# Substitutions in a minibinder against an ABM domain-containing protein

The target is an ABM domain-containing protein from Alphaproteobacteria.

Target sequence: MFVSRRTMIGGAAAAMLLAGRAWGMEAHTMEEIDESQVYGLIGQMKAAPGRRDELIGYLVEGSAAMPGNLGYRVWKDRADADAIWITEVWKDEASHKASLQLPQVQEAIRKARPIIAGFGARAEVSPVGGAAPE

Starting binder sequence: SLEKELKRLGREFRKLAKEGNYDLARVAFSQFLKTMRKYIAENPDEINEELDKLFIELMERFNKIQNEKQPNYTKEELEELKKKVKEELKKQ

Folding the sequences together gives this model.
């Protein structure tokens, strides 16, 4: 029997959601994020055996300075040594789509391709609230 | 060539996903990943913008269908469809 696999989806990159509040950017005016447009992604990737740390390195390198990104975090699965989870928060879905055209993102994906063994569960999510990590 | 095979697998994935054959689309994507790893191993310094774009497209499409429900097929029907995909993979 060929059954689609349903796997757990990890958490959002909550730390980046609060970066503006922690930076004192409120000194003049606080830029308003239209929370109704905020686009979250939670997804799992599997690395080739023994290559998880290498995969993490490529993904972290590619995640710098992405316009519209409010958070990007890579998590190690605690039970599956080959699995990682990625949580992303974007000001809108269009910013996420545009990020796939960024040279640094494309380069990170190109470096990662030979050691990606698969993609697991994925969710598109919207924020409703929560406590900020410190 | 492996490049030609990657493009063929991309077309097969798109067709299967558009038809709602999500279990077979996932099989085709799995074969695409395996073939891409082999291609890169044989061409470690090659930059191929067309394949870069194809990979990103298929990754996004695969992620969109990852949790889609497959229509009920009998086990025999699924094995027939898997065989068809494997036969298409051997055409190079």
């Amino acid at each position: 029997m060929f059954v689609s696999r349903r796997t757990m989806i990890g958490g959002a990159a909550a730390a980046m959601l609060l970066a503006g509040r922690a930076w004192g950017m409120e000194a003049h005016t606080m830029e308003e994020i239209d929370e109704s447009q905020v686009y979250g992604l939670i997804g799992q990737m599997k690395a080739a055996p023994g290559r998880r740390d290498e995969l993490i390195g490529y993904l972290v390198e590619g995640s710098a300075a992405m316009p519209g990104n409010l958070g990007y975090r890579v998590w190690k699965d605690r039970a599956d040594a080959d699995a990682i989870w990625i949580t992303e928060v974007w000001k809108d879905e269009a910013s996420h789509k545009a990020s796939l055209q960024l040279p640094q993102v494309q380069e990170a994906i190109r470096k990662a391709r030979p050691i990606i063994a698969g993609f697991g569960a994925r969710a598109e999510v919207s924020p409703v609230g929560g406590a900020a990590p410190e | 060539s492996l490049e030609k095979e990657l493009k063929r697998l991309g077309r097969e994935f798109r067709k299967l996903a558009k038809e709602g054959n999500y279990d077979l689309a996932r099989v085709a994507f799995s074969q695409f990943l395996k073939t891409m790893r082999k291609y890169i191993a044989e061409n470690p310094d090659e930059i191929n913008e067309e394949l870069d774009k194809l990979f990103i497209e298929l990754m996004e499409r695969f992620n969109k269908i990852q949790n889609e429900k497959q229509p009920n097929y009998t086990k025999e029907e699924l094995e027939e469809l898997k065989k068809k995909v494997k036969e298409e993979l051997k055409k190079q």

None of these binders has been made or tested; their structures and binding outcomes are all computed predictions.

## Design 1: F55→K

Problem. Would F55→K hurt the starting binder's grip on the target?

Solution. Yes, it is predicted to weaken binding. Binder F55, in helix 3, rests against target I109 and R113, while the lysine variant has no reliable bound model. Lysine probably gives up hydrophobic packing and brings a positive charge close to arginine.

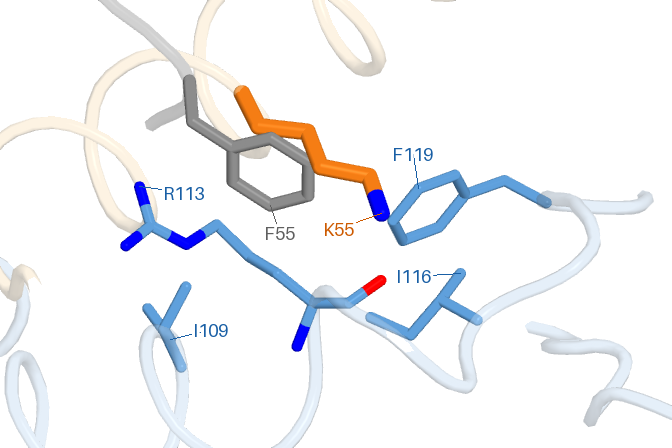
F55→K overlaid on the earlier pose, with the old side chain gray, the new one orange, and target I109, R113, I116 and F119 blue. Dashes in these pictures mark polar contacts in a single prediction; the text goes by what most predictions agree on, which may be fewer bonds.

## Design 2: F62→W

Problem. Indicate whether F62→W raises, lowers or preserves binding.

Solution. It lowers predicted binding. Binder F62, in helix 3, meets the ring of target F119. Tryptophan is also aromatic, yet the variant cannot be placed with confidence, suggesting that the larger ring fits poorly.

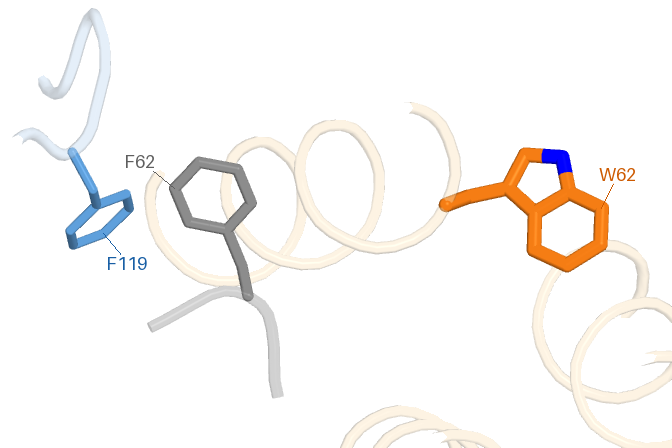
F62→W overlaid on the earlier pose, beside target F119.

## Design 3: F62→R

Problem. Where does F62→R stand relative to the current lead, still the starting binder?

Solution. Behind it in predicted binding, with no dependable model of the complex. Arginine puts a flexible, charged group where a ring meets target F119. Together with the tryptophan result, this suggests that both shape and nonpolar character matter here.

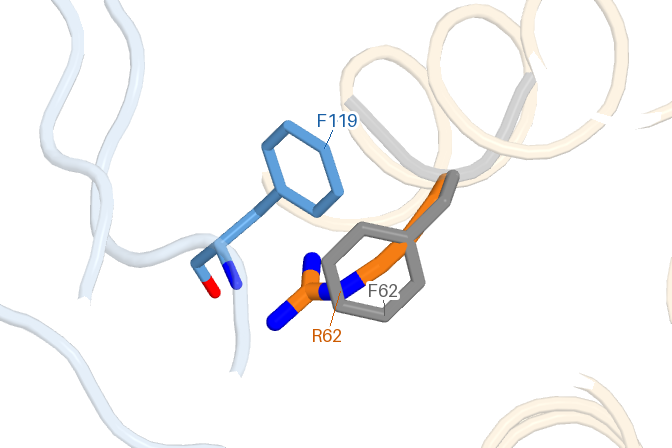
F62→R superimposed on the earlier pose, with target F119.

## Design 4: N67→G

Problem. Following N67→G, how does the binder compare with the current lead?

Solution. It is expected to bind worse. Binder N67, in helix 3, hydrogen bonds to the backbone of target R122, whereas the variant's placement is uncertain. Glycine offers the target no side chain and may also loosen the helix.

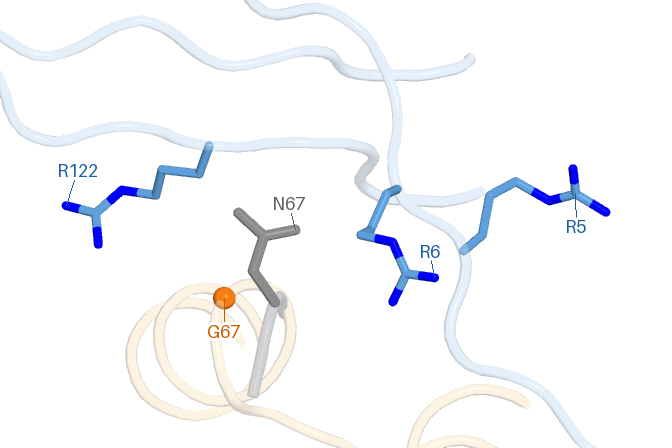
N67→G overlaid on the earlier pose, with target R5, R6 and R122.

## Design 5: R26→M

Problem. Would R26→M loosen the binder's hold on the target?

Solution. Yes, modelled binding weakens, so the starting binder remains the lead. Binder R26, in helix 2, has no lasting contact with the target, yet the methionine variant lacks a convincing bound arrangement. The contacts do not explain this result.

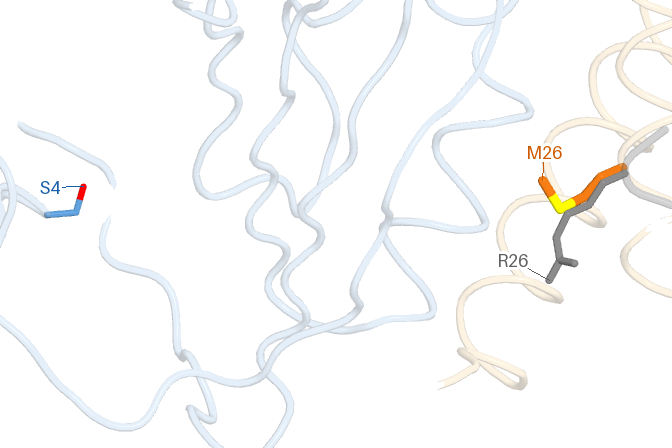
R26→M, shown with target S4.

## Design 6: I40→D

Problem. Does I40→D raise, lower or preserve binding?

Solution. It raises predicted binding greatly, and this design becomes the current lead. Binder I40, in helix 2, lies against target R113 and P114. Aspartate keeps the P114 contact and forms a salt bridge with R113. The gain likely comes from pairing with a charge that isoleucine can only sit beside.

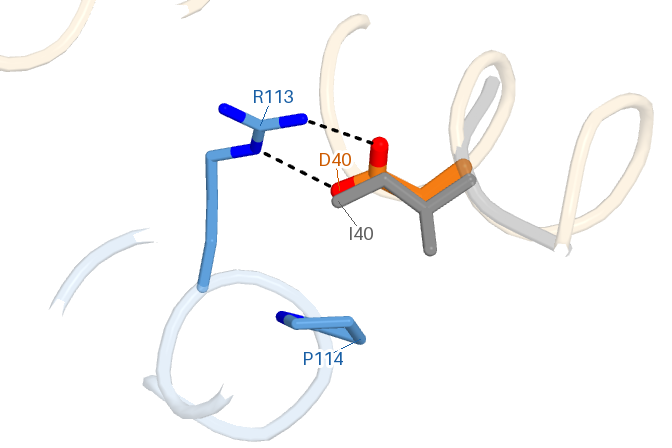
I40→D beside target R113 and P114.

## Design 7: M36→Q

Problem. Where does M36→Q stand against the current lead, which now carries D40?

Solution. Behind it, by prediction. At this helix 2 position, both methionine and glutamine touch target R113. Elsewhere, binder Q66 loses a hydrogen bond to the backbone of target F119, though that need not be the cause. Methionine may suit the hydrocarbon stem of arginine better than a polar amide does.

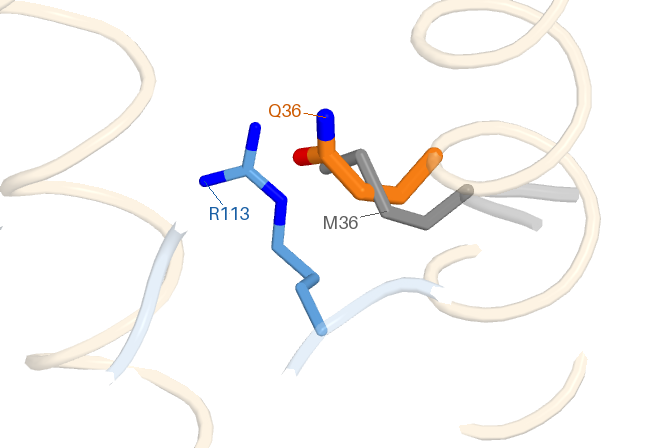
M36→Q next to target R113.

## Design 8: F55→K

Problem. With F55→K made in the D40 background, how does the binder compare with the current lead?

Solution. It is predicted to bind far worse. The binder ring that covers target I109 and R113 is gone, and no trustworthy complex emerges. The added salt bridge apparently cannot make up for a lysine at this spot.

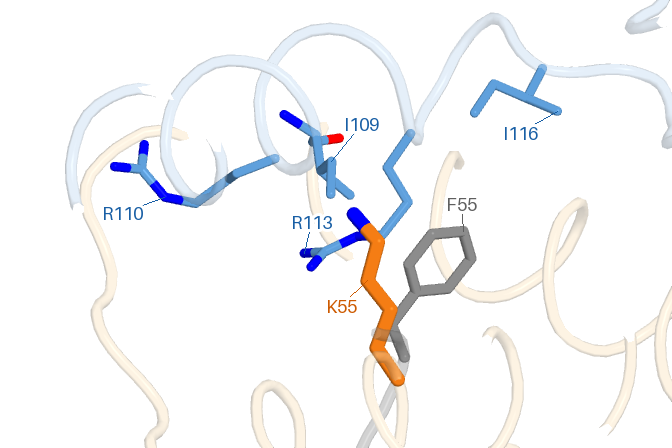
F55→K overlaid on the earlier pose, with target I109, R110, R113 and I116.

## Design 9: F55→R

Problem. Would F55→R hurt the binder's grip?

Solution. Yes, predicted binding weakens sharply. Arginine has a flat end group capable of stacking, but when it replaces the ring against target I109 and R113, the binding mode becomes uncertain. Both basic substitutions point to a site that favors an uncharged packing surface.

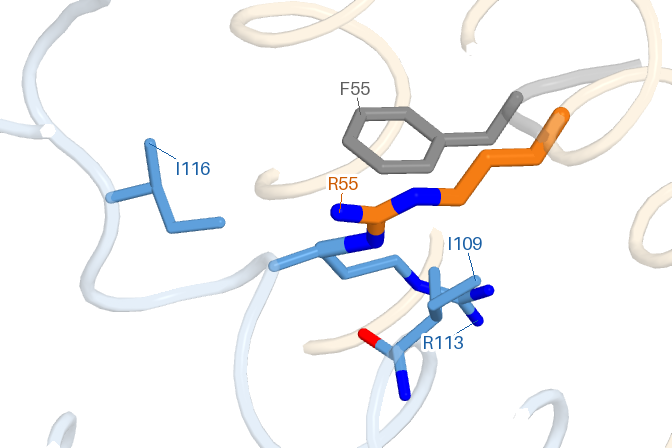
F55→R with target I109, R113 and I116.

## Design 10: E60→S

Problem. Indicate whether E60→S strengthens, weakens or preserves binding.

Solution. It roughly preserves predicted binding and is not carried forward. Binder E60, in helix 3, contacts target L100 and forms a salt bridge with target R122, while serine only grazes L100. That bridge seems to contribute little, perhaps because water competes well for both charges.

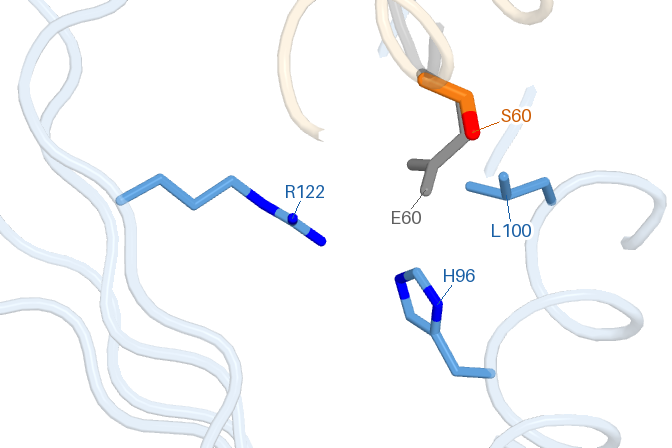
E60→S with target H96, L100 and R122.

## Design 11: N67→V

Problem. Where does N67→V place the binder relative to the current lead?

Solution. Ahead in predicted binding, so V67 joins D40 in the lead. Valine trades the hydrogen bond to the backbone of target R122 for packing against target R122 and E124. Binder L33 and F55 also gain contact with target F119, while binder Q66 loses its hydrogen bond to that residue's backbone. Improved packing plausibly outweighs the lost bonds, a compensation that glycine cannot offer.

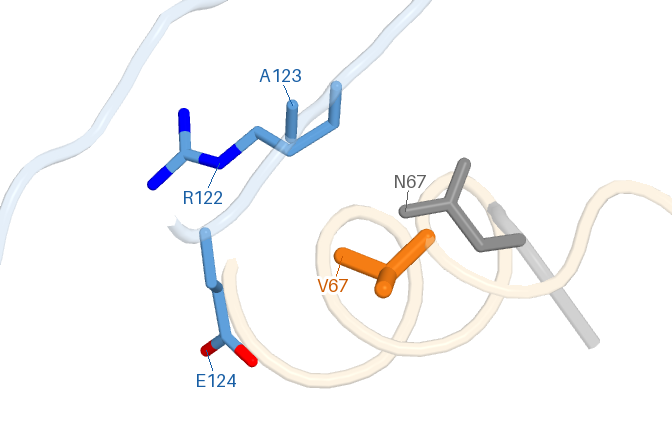
N67→V beside target R122, A123 and E124.

## Design 12: K34→E

Problem. Following K34→E, how does binding compare with that of the current lead?

Solution. It is predicted to be comparable, and the lead keeps K34. Neither residue at this helix 2 position makes a persistent contact with the target, which may be why reversing the charge matters so little.

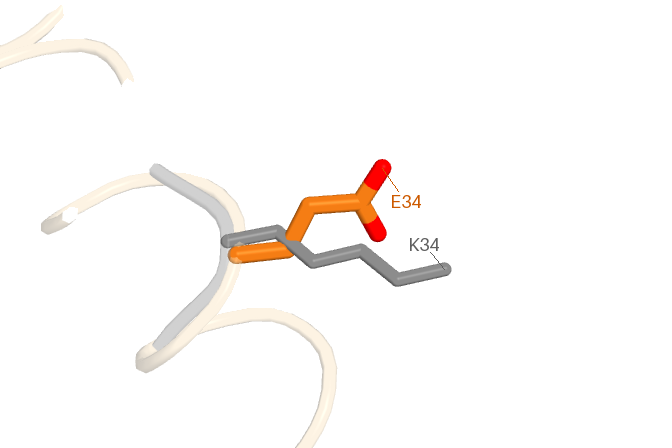
K34→E, with no target residue near enough to be drawn.

## Design 13: E12→V

Problem. Would E12→V weaken the binder's hold?

Solution. No, it improves predicted binding, and V12 is carried forward with D40 and V67. Neither glutamate nor valine at this helix 1 position steadily touches the target. Elsewhere, binder D52 gains packing against target R110. A subtle shift of the helices is possible, but direct contacts do not explain the gain.

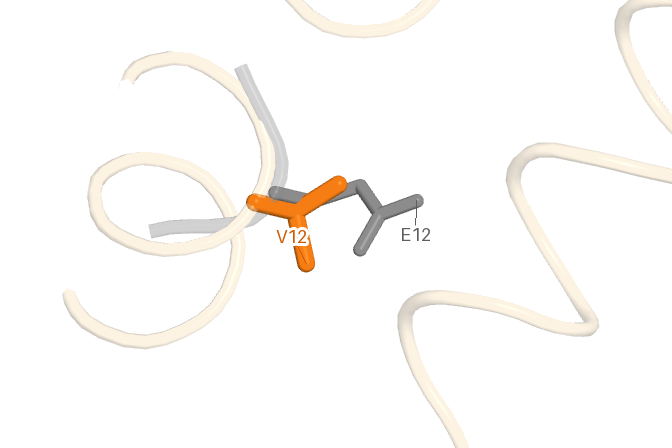
E12→V, with no target residue close enough to show.

## Design 14: D40→Y

Problem. Indicate whether D40→Y raises, lowers or preserves binding.

Solution. It lowers predicted binding steeply. Tyrosine lies against target R113 and P114 and hydrogen bonds to R113, but the salt bridge disappears. Isoleucine and tyrosine both pack here and both fall well short of aspartate, which suggests that negative charge is the valuable feature.

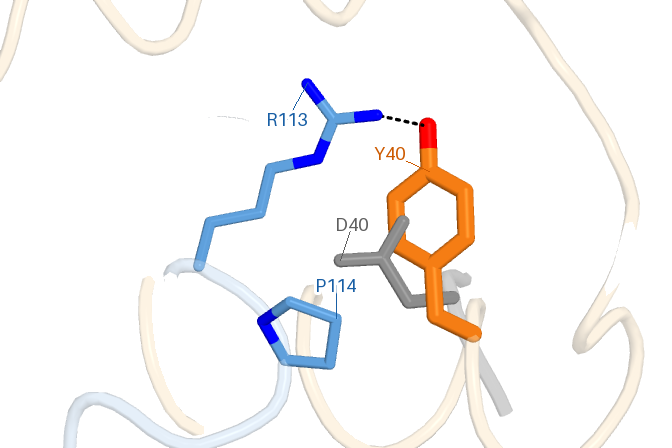
D40→Y beside target R113 and P114.

## Design 15: I47→K

Problem. Where does I47→K stand relative to the current lead?

Solution. About level in predicted binding, so the lead is unchanged. Binder I47 sits in a loop and only brushes target R110, and lysine makes no sustained contact. There is little to lose, and the new charge can presumably point into solvent.

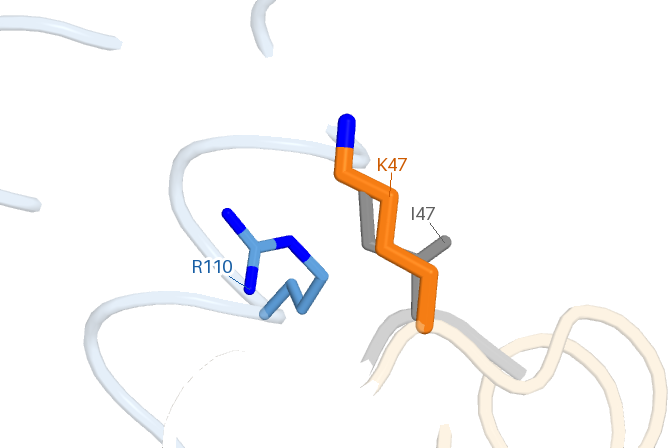
I47→K near target R110.

## Design 16: D52→K

Problem. After D52→K, how does the binder compare with the current lead?

Solution. It is expected to bind far worse. Binder D52, in helix 3, touches target R110 and forms a salt bridge with target R113. The variant has no well-defined bound position. Unlike the charge reversal at binder position 34, this one faces two arginines and probably turns attraction into repulsion.

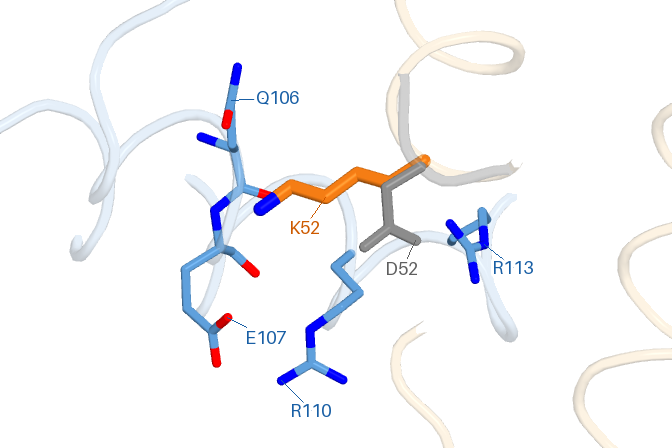
D52→K overlaid on the earlier pose, with target Q106, E107, R110 and R113.

## Design 17: V67→K

Problem. Would V67→K hurt the binder's grip on the target?

Solution. Yes, modelled binding drops by a wide margin. Lysine keeps contact with target E124 and adds a salt bridge to it, but gives up valine's packing against target R122. Binder K64 loses its bridge to target E93, and binder I56 loses contact with target Q106. At target R110, binder I47 gains packing and binder D52 switches from packing to a salt bridge. The new charge pairs apparently do not repay the losses across the interface.

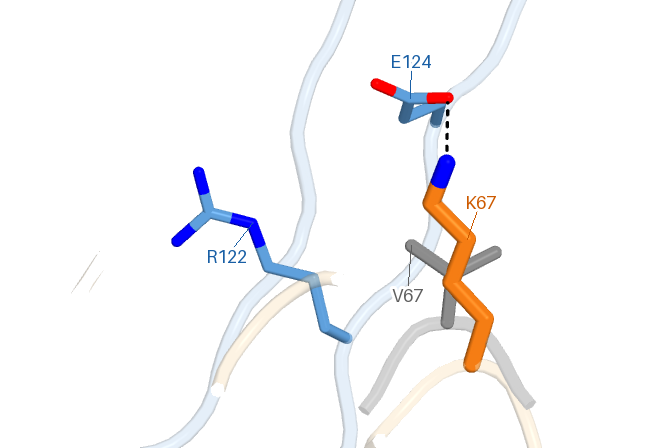
V67→K beside target R122 and E124.

## Design 18: R37→F

Problem. Does R37→F raise, lower or preserve binding?

Solution. It lowers predicted binding severely. Binder R37, in helix 2, rests on target P114 and hydrogen bonds to the backbone of target I116. The variant cannot be positioned reliably. A phenyl ring could pack against proline but cannot donate that hydrogen bond, a likely reason for the loss.

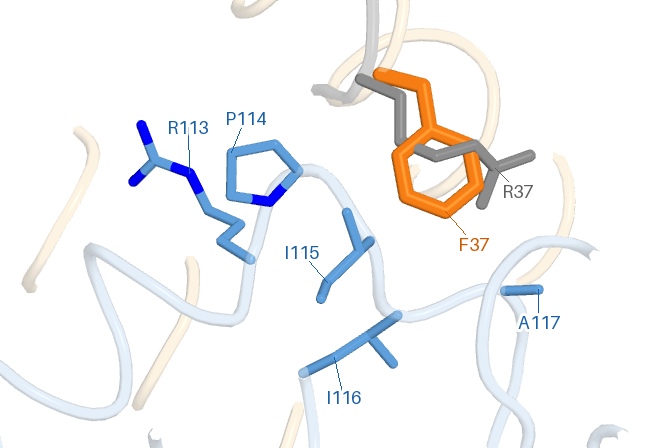
R37→F with target R113, P114, I115, I116 and A117.

## Design 19: F55→Y

Problem. Where does F55→Y stand against the current lead?

Solution. Roughly level in predicted binding, and the lead keeps F55. Tyrosine maintains packing with target I109 and R113 but loses it with target F119, while binder D40 gains packing against R113. Set beside the lysine and arginine results, this suggests that an uncharged aromatic ring is what counts.

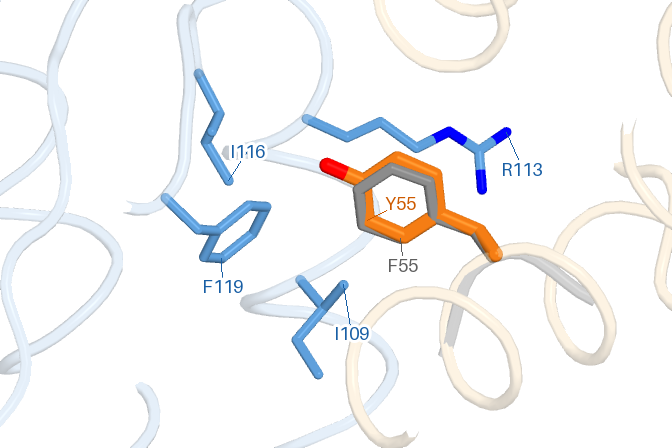
F55→Y with target I109, R113, I116 and F119.

## The best design: E12→V + I40→D + N67→V

Design 13 is the best overall. It is predicted to bind far better than the starting binder, and its interface is modelled with confidence.

Final binder sequence: SLEKELKRLGRVFRKLAKEGNYDLARVAFSQFLKTMRKYDAENPDEINEELDKLFIELMERFNKIQVEKQPNYTKEELEELKKKVKEELKKQ

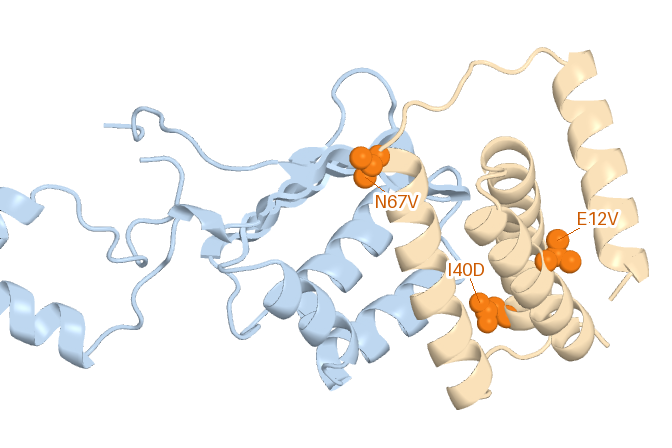
The final complex, with the target pale blue, the binder pale orange, and the side chains from E12→V + I40→D + N67→V as orange spheres.

## What this target wants from a binder

The predictions favor acidic side chains around target R113. Binder D40 and D52 form salt bridges to it from helices 2 and 3, while binder M36 and F55 supply nonpolar packing. Binder position 55 accepts phenylalanine or tyrosine.

They also favor a hydrophobic cluster around target F119, made of binder F29, F55, M59 and F62, although F29 and M59 are not varied here. Binder position 37 suits arginine, which can reach the backbone of target I116, and position 67 suits a compact, nonpolar valine against target R122 and E124. Valine is also preferred at binder position 12, for unclear reasons. Binder positions 34, 47 and 60 each tolerate the one substitution tried.

In the binder, the predictions argue against positive charge at 52, 55, 62 or 67, tryptophan at 62, glycine at 67, and isoleucine or tyrosine at 40. Glutamine at 36, phenylalanine at 37 and methionine at 26 are also disfavored. Overall, they favor charge pairing at target R113 together with close packing along the rest of the site.